# Reshaping a minibinder's interface with the recombinase XerD

The target was XerD from Clostridium, a site-specific recombinase that cuts and rejoins DNA. The sequence used here may represent only one domain of the protein.

Target sequence: MKSFFSWLVGEEYIPKNPALKLKQTKQPKRLRNALTEEELEIFKNACKTLREKTIVEFLVSTGCRLSEVVNANIKDINWSEKSLYVIGKGDKQRKVYFNTRTKLLLKSYLESRNDNNEALFVTSKKPNSRLGARSIQRELKNISNRTNSEKSIFPHLMRHTFATHKLNSGMSLSVLQHIMGHDNPATTQIYASLNEENILHEYRRVS

The binding site combined nonpolar side chains on the target's first helix, a loop further along the chain, and a group of later helices and loops bearing both nonpolar residues and hydrogen-bonding groups. The binder was an 80-residue minibinder with three helices.

Starting binder sequence: GEEDDDDEGDRQMDDFLDLAARLLRLTSALVRAAQSGGSVSPAELARLIADYRETVRRLRPYMSPESIRRLIRRQIRKVQ

Here is the predicted structure of the unmutated complex.
Amino acid sequence: MKSFFSWLVGEEYIPKNPALKLKQTKQPKRLRNALTEEELEIFKNACKTLREKTIVEFLVSTGCRLSEVVNANIKDINWSEKSLYVIGKGDKQRKVYFNTRTKLLLKSYLESRNDNNEALFVTSKKPNSRLGARSIQRELKNISNRTNSEKSIFPHLMRHTFATHKLNSGMSLSVLQHIMGHDNPATTQIYASLNEENILHEYRRVS
Amino acid sequence: GEEDDDDEGDRQMDDFLDLAARLLRLTSALVRAAQSGGSVSPAELARLIADYRETVRRLRPYMSPESIRRLIRRQIRKVQ
């Protein structure tokens, strides 16, 4: 048994190089490997504004989809729990969680604002309106362009980085899928058995 | 367009999570087959191994080899 499983995780079945041969193309559209901790830190250090810092930390801490960040509202934050209700696919609400660094950045960013808009993130110029999806994408591109990195950050890469880092830290896949709002018929029954306290405990355990 | 890139990114994330789930199910099935002392037919075992191999191949663009090994090792311990 041990010999079989040792061989199963060996290079024959899990090669160092990807199985797909990548040819140089004009427009590769494939999702890349998640950012390493070192790569992520490079992008964090390239942020210039408090809003940029907060968006980057929020994305990598919560695993939110771009649309969920756009639609996030201040009133939906639970500061003591470090959680936020977001509206996902099909207008279904779910709870996401964020770490202490993200909490501190959120509080600092919100304190720096001089507007009454309900949106979590707003445009810099008056009137301060809800920050849109294209603006968030452009901001992540601008951050990327300030680095010498061959990689560029974008919302799906941040979400992928969240997922991979949580898996690497030992979070159960069922809890991760639930937090990320992933709907899979094969796992729907498992989601029904999860309760909120167990999900919160799992998130904090691997943070 | 840029909107098409966002939709493809969402599909790729869903694909990644589905593949990870499939890998865990296949790992569990392989552990159980090894524990059954040969009650699984050679043809069924070959199919499980082929599916496992294809699933790992499809995960490699999303996950490093070490991340995949860590995931598999955790699942083996969970089932044993």
């Amino acid at each position: 048994m041990k010999s079989f499983f040792s061989w199963l995780v060996g290079e024959e079945y899990i090669p160092k190089n990807p199985a797909l041969k990548l040819k140089q193309t004009k427009q590769p559209k494939r999702l890349r490997n998640a950012l390493t901790e070192e790569e992520l830190e490079i992008f964090k250090n390239a942020c210039k504004t408090l809003r940029e810092k907060t968006i980057v930390e929020f994305l990598v801490s919560t695993g939110c989809r771009l649309s969920e960040v756009v639609n996030a509202n201040i009133k939906d934050i639970n500061w003591s729990e470090k959680s936020l209700y977001v509206i996902g696919k099909g207008d279904k609400q779910r709870k996401v969680y964020f770490n202490t660094r993200t909490k501190l950045l959120l509080k600092s960013y919100l304190e720096s604002r001089n507007d009454n808009n309900e949106a979590l993130f707003v445009t810099s110029k008056k009137p301060n309106s809800r920050l849109g999806a294209r603006s968030i994408q452009r901001e992540l591109k601008n951050i990327s362009n300030r680095t010498n990195s061959e990689k560029s950050i974008f919302p799906h890469l941040m979400r992928h980085t969240f997922a991979t880092h949580k898996l690497n830290s030992g979070m159960s896949l069922s809890v991760l899928q639930h937090i990320m709002g992933h709907d899979n018929p094969a796992t729907t029954q498992i989601y029904a058995s999860l309760n909120e306290e167990n999900i919160l405990h799992e998130y904090r355990r691997v943070s | 367009g840029e909107e098409d890139d966002d939709d493809e990114g969402d599909r790729q994330m869903d694909d990644f999570l589905d593949l990870a789930a499939r890998l865990l199910r296949l790992t569990s099935a392989l552990v159980r087959a090894a524990q059954s002392g040969g009650s699984v037919s050679p043809a069924e075992l070959a199919r499980l191994i082929a599916d496992y191999r294809e699933t790992v191949r499809r995960l490699r663009p999303y996950m490093s080899p070490e991340s995949i090994r860590r995931l598999i090792r955790r699942q083996i311990r969970k089932v044993q």

Nothing was measured in a lab: the structures were predicted, and each effect was judged from a model's assessment of the interface.

At the start, binder helix 1 ran past target H160, L173 and H182 and reached target F5. Helices 2 and 3 also touched the target's first helix, and helix 3 formed hydrogen bonds around target N168. Each variant was made from the best design so far and compared with it.

## Around the target's first helix and nearby loop

Consider P61→N with S67→D, a pair that improved predicted binding. Binder P61, at the end of helix 2, had shared a backbone hydrogen bond with target N33, whereas the asparagine only grazed target L31 and R32. In helix 3, the aspartate kept the serine's hydrogen bond to target N168 and added contact with target T164. Elsewhere, binder E2 gained a salt bridge to target R134, and binder R60 lost its hydrogen bonds to the target backbone.

Removing a rigid proline may have let the helices settle differently, or aspartate may have suited its site better, but neither was tested alone. Both substitutions were carried forward.

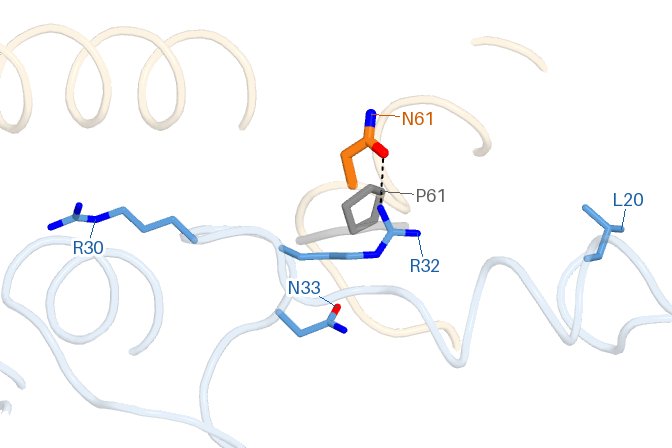
The P61→N substitution, with the old side chain in gray, the new one in orange, and target L20, R30, R32 and N33 in blue. The close-ups each come from a single predicted structure, whose polar contacts are dashed; some don't hold up in repeat predictions, and the text doesn't count them.

When L30→A and Q80→M were introduced, the modelled complex was about as tight as before. Binder L30 in helix 1 had rested against target L8, and the alanine touched both target F4 and L8. At the binder's last position, methionine lay against target F5, which glutamine had hardly reached. These added nonpolar contacts brought no net benefit, and the pair was not kept.

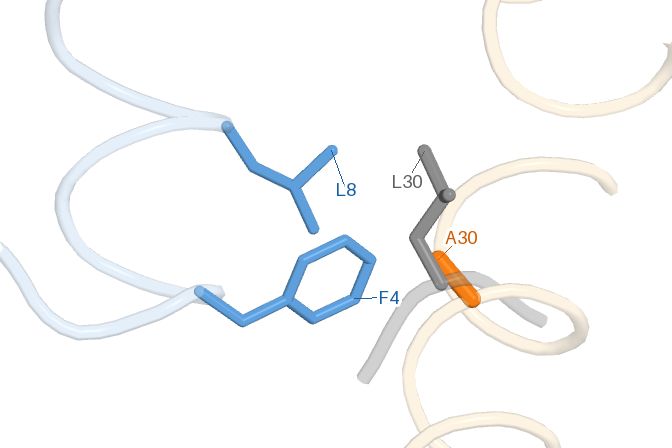
The L30→A substitution beside target F4 and L8.

Our model suggested that I49→M had little effect on recognition of the target. Both isoleucine and methionine at this helix 2 position leaned on target W7. The broad tryptophan ring apparently accepted either a branched or a flexible nonpolar partner, and isoleucine stayed.

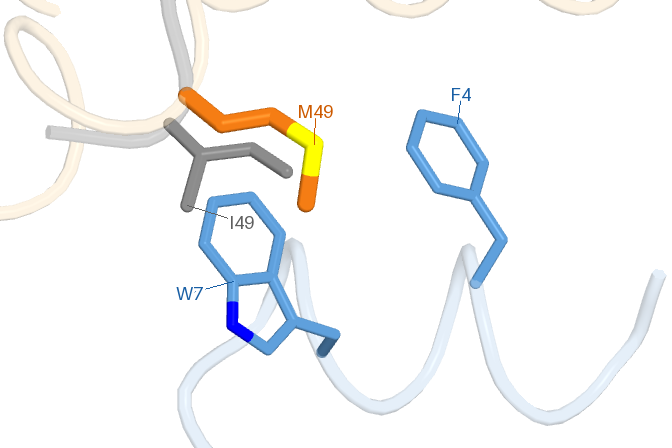
The I49→M substitution with target F4 and W7.

## Helix 1 and its acidic tip

The A20→L change was predicted to help binding. Alanine, midway along binder helix 1, had scarcely reached target L173, while leucine made close contact with both target L167 and L173. The longer side chain probably filled space against these leucines and shielded more nonpolar surface from water.

Contacts also shifted at the helix tip: binder D6 and D10 engaged target H156, and binder D10 gave up a salt bridge to target R65. This variant became the best design so far, carrying L20 along with N61 and D67.

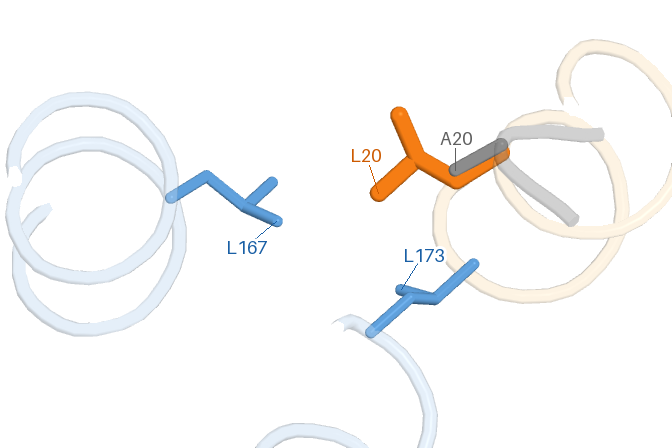
The A20→L substitution with target L167 and L173.

Benchmarked against the best design so far, the D6→E variant ranked about equally for predicted binding. Both acids formed a hydrogen bond to target Q137, but the longer glutamate left target H156 and lay against target L66. This looked like an even exchange of contacts, and the aspartate was retained.

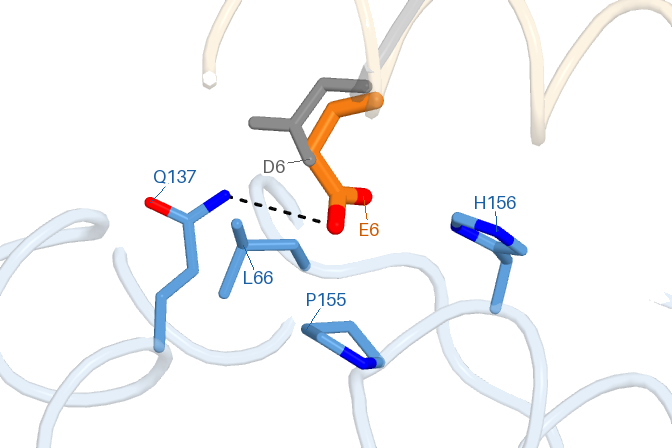
The D6→E substitution among target L66, Q137, P155 and H156.

If the binder underwent D5→S, its complex was expected to form about as readily. Either side chain only brushed target H156, so the position had little to lose. Backbone hydrogen bonds linking binder D6 and D10 to that histidine disappeared at no evident cost, suggesting that they contributed little. The serine was not adopted.

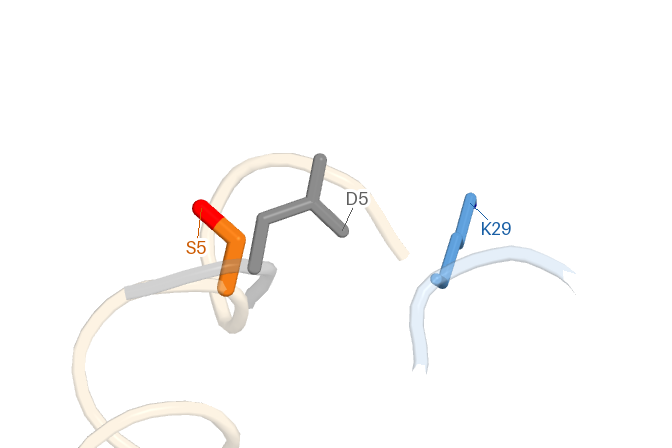
The D5→S substitution, shown with target K29.

## The middle of helix 1 and the face of helix 3

Consider next L17→N with I72→Y, which together worsened predicted binding. Binder L17 had nestled against target Q177, M180 and H182, with a backbone hydrogen bond to the glutamine. Asparagine kept only the packing against target Q177. In helix 3, binder I72 had touched target L8 and V9, but tyrosine reached just the valine, and the binder shifted on the target.

Both substitutions put polar groups where aliphatic side chains had fitted, so either could have been responsible. Neither was kept.

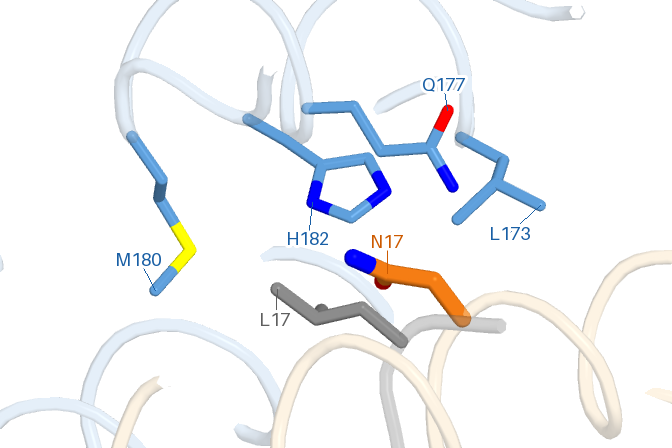
The L17→N substitution with target L173, Q177, M180 and H182.

When L17→H and R70→Q were introduced, the predicted complex was weaker. Histidine still met target Q177 and H182 but lost target M180 and the backbone hydrogen bond. In helix 3, glutamine only skimmed target N168, to which binder R70 had been hydrogen-bonded.

Once more a polar residue at position 17 had failed to reach the target methionine, hinting that this nonpolar contact mattered, although the second substitution left the cause uncertain. The pair was set aside.

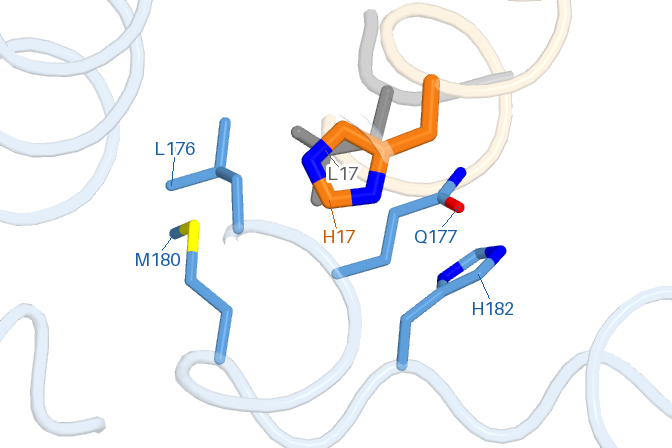
The L17→H substitution with target L176, Q177, M180 and H182.

Our model suggested that R69→E hindered recognition of the target. Binder R69 in helix 3 had lain against target V9, whereas glutamate found no lasting contact. Hydrogen bonds from binder R70 to target N168 and from binder R74 to the backbone of target M171 also vanished.

Arginine's long side chain offers packing surface as well as charge. The shorter glutamate may have supplied too little of that surface, or its negative charge may have been unwelcome near target E11. Arginine stayed.

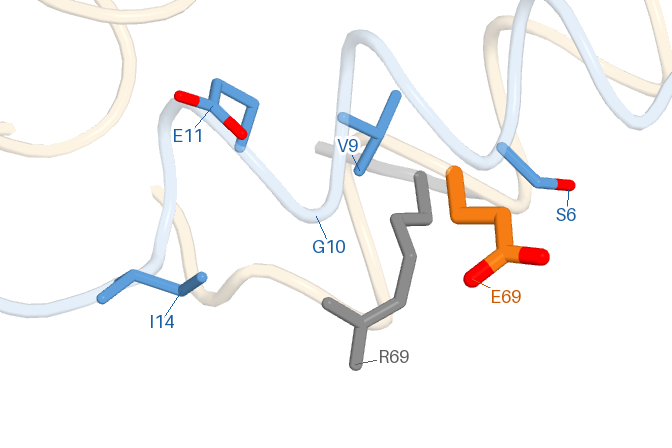
The R69→E substitution with target S6, V9, G10, E11 and I14.

The combined R69→W and R70→A change was roughly neutral for computed binding. Tryptophan exchanged the contact with target V9 for one with target F5, while alanine lost the hydrogen bond to target N168 and had no stable partner.

Neither arginine therefore seemed indispensable, though a gain at one position could have masked a loss at the other. The result fitted the idea that position 69 needed packing surface more than positive charge. The pair was not carried forward.

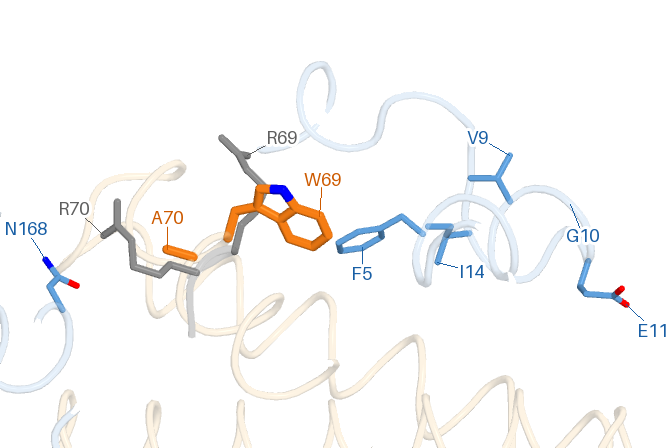
The R69→W and R70→A substitutions with target F5, V9, G10, E11, I14 and N168.

## Charged positions on helices 1 and 2

Set against the best design so far, the E3→Q variant ranked about the same for predicted binding. Neither residue at this position near the tip of helix 1 held a contact with the target, which probably explains why removing the charge mattered so little. Glutamate remained.

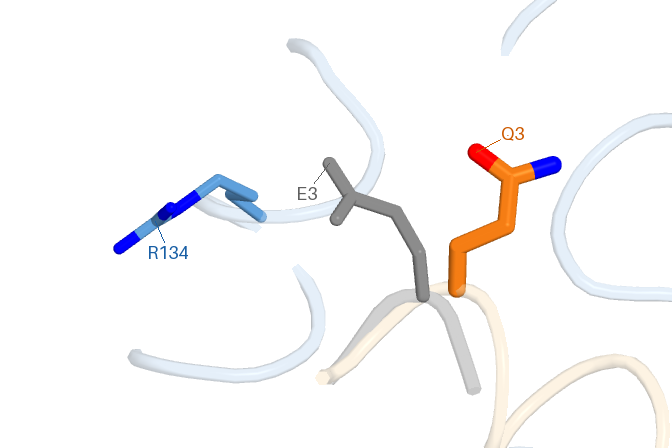
The E3→Q substitution, shown with target R134.

If the binder took on D10→N, the complex was predicted to form about as readily as before. Binder D10 had been hydrogen-bonded to target H156, whereas the similarly sized but uncharged asparagine simply rested against it. Hydrogen bonds near an interface edge compete with water, which may be why these were dispensable. The substitution was not kept.

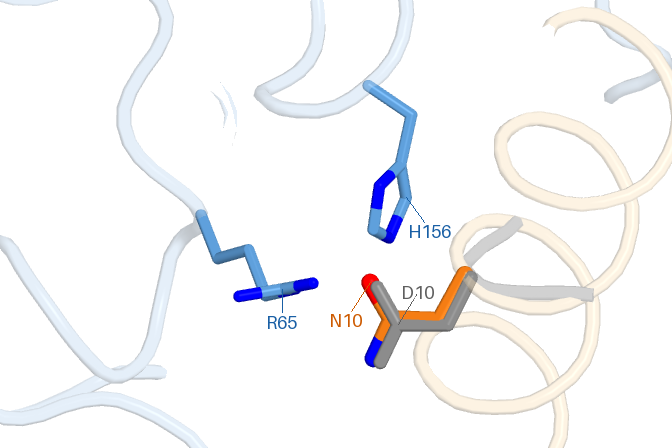
The D10→N substitution with target R65 and H156.

Consider D14→Q with R60→V, which left predicted binding essentially unchanged. Glutamine in helix 1 preserved the hydrogen bond to target H182, though not the aspartate's packing against it. In helix 2, binder R60 had only grazed target Q24 and R32, and valine was just as loosely associated with target I14 and L22. A preserved hydrogen bond and a swap of marginal contacts plausibly added up to little, and neither substitution was adopted.

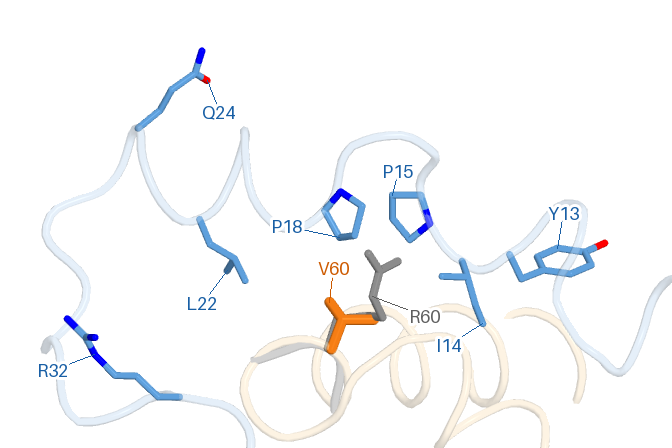
The R60→V substitution with target residues including I14, L22, Q24 and R32.

## The nonpolar patches and their margins

When M13→F and L24→V were introduced into helix 1, the modelled complex was far weaker. Binder M13 had fitted against target L31, R159 and H160. Phenylalanine lost the first of these but added target A163 and M180, while valine at position 24 still touched target L173, as leucine had.

Meanwhile, binder L17 lost its packing against target Q177 and M180. The rigid ring may have crowded this neighbour, one helical turn away, or the shorter valine may have fitted less snugly. The two effects could not be separated, and the variant was dropped.

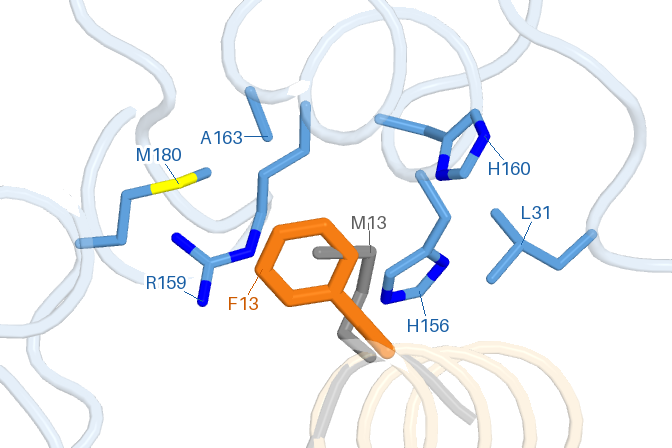
The M13→F substitution among target L31, H156, R159, H160, A163 and M180.

Our model suggested that I49→M, now tried with binder L20 in place, again made little difference to recognition. Methionine took over the contact with target W7 as before. Binder R74 lost its hydrogen bond to the backbone of target M171 without a clear penalty, so that loss alone was unlikely to explain the poorer variants that shared it. Isoleucine was retained.

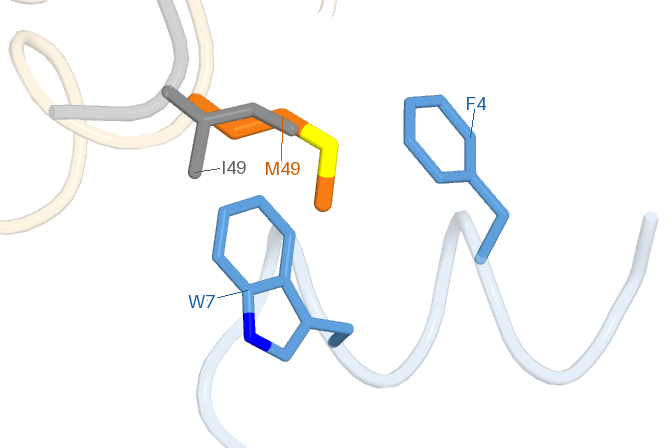
The I49→M substitution next to target F4 and W7.

The L17→T change was predicted to hurt binding. Threonine touched target Q177 and H182 and even formed a hydrogen bond to the histidine, but it lost target M180 and the backbone hydrogen bond to target Q177. Neighbouring binder D18 also lost its hydrogen bond to target H182.

This variant isolated position 17. All three polar replacements had lost the methionine contact, suggesting that leucine's nonpolar reach was worth more than a new hydrogen bond. Threonine also branches close to the backbone, which suits helices less well. Leucine stayed.

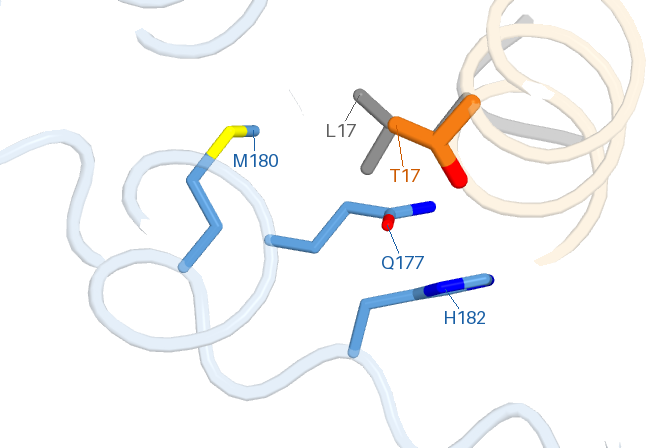
The L17→T substitution with target Q177, M180 and H182.

Compared with the best design so far, the variant carrying E2→L and D10→E ranked about equally for predicted binding. Binder E2 had barely reached target Q137, while leucine lay against target R134 and Q137. Glutamate at position 10 kept the hydrogen bonds to target H156 and added a salt bridge to target R65. The extra contacts did not account for the unchanged outcome, though exposed salt bridges often yield little net gain. The pair was not kept.

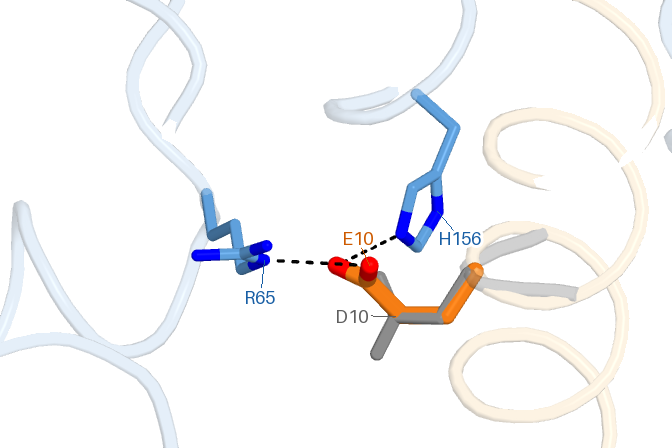
The D10→E substitution with target R65 and H156.

If the binder underwent I76→F, its complex was expected to form far less readily. Binder I76 in helix 3 had sat against target F5 and L8, but the new ring touched only target F5. The binder shifted as a whole, bringing its A21 against target T187 and redirecting a hydrogen bond of its R74 from target M171 to N168.

Both side chains are nonpolar, so shape was the likely problem: the large, flat ring apparently could not fit where isoleucine had. The substitution was discarded.

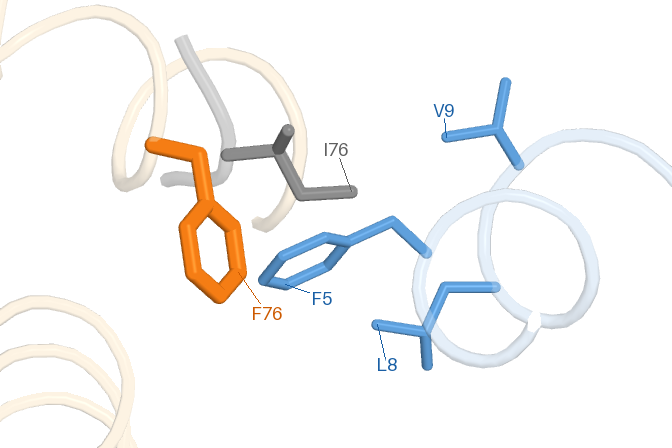
The I76→F substitution with target F5, L8 and V9.

## The whole interface

The best design overall carried A20→L, P61→N and S67→D. It ranked far above the starting design for predicted binding, and its interface was modelled with confidence.

Final binder sequence: GEEDDDDEGDRQMDDFLDLLARLLRLTSALVRAAQSGGSVSPAELARLIADYRETVRRLRNYMSPEDIRRLIRRQIRKVQ

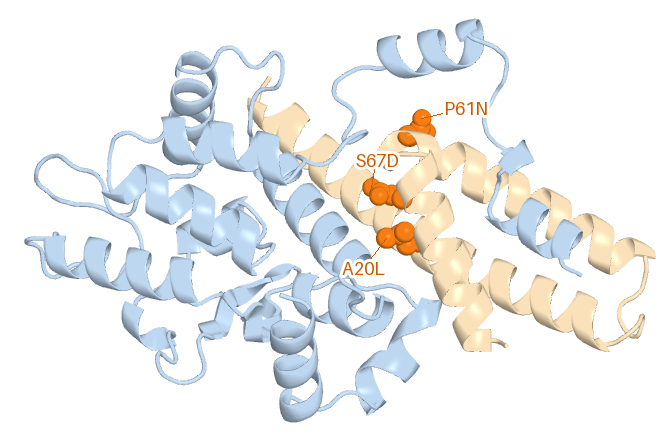
The final complex, with the target in pale blue, the binder in pale orange, and the side chains changed by A20→L, P61→N and S67→D as orange spheres.

Against this target, the predictions favored well-fitted aliphatic side chains on two patches. On one, binder L20 met target L167 and L173, and binder L17 met target Q177, M180 and H182. On the other, binder I76 met target F5 and L8. Binder M13, L24 and I72 also seemed worth preserving, though each was changed only as part of a pair. Position 49 accepted isoleucine or methionine against target W7, and position 69 appeared to need a large side chain able to reach the target's first helix.

Among polar residues, the predictions favored binder N61 and D67 together, with the aspartate hydrogen-bonded to target N168. The acidic tip of helix 1 tolerated substitutions but gained nothing from them. The changes to avoid, according to the predictions, were polar residues at binder position 17, glutamate at 69 and, most of all, phenylalanine at 76 or the combination of phenylalanine at 13 with valine at 24.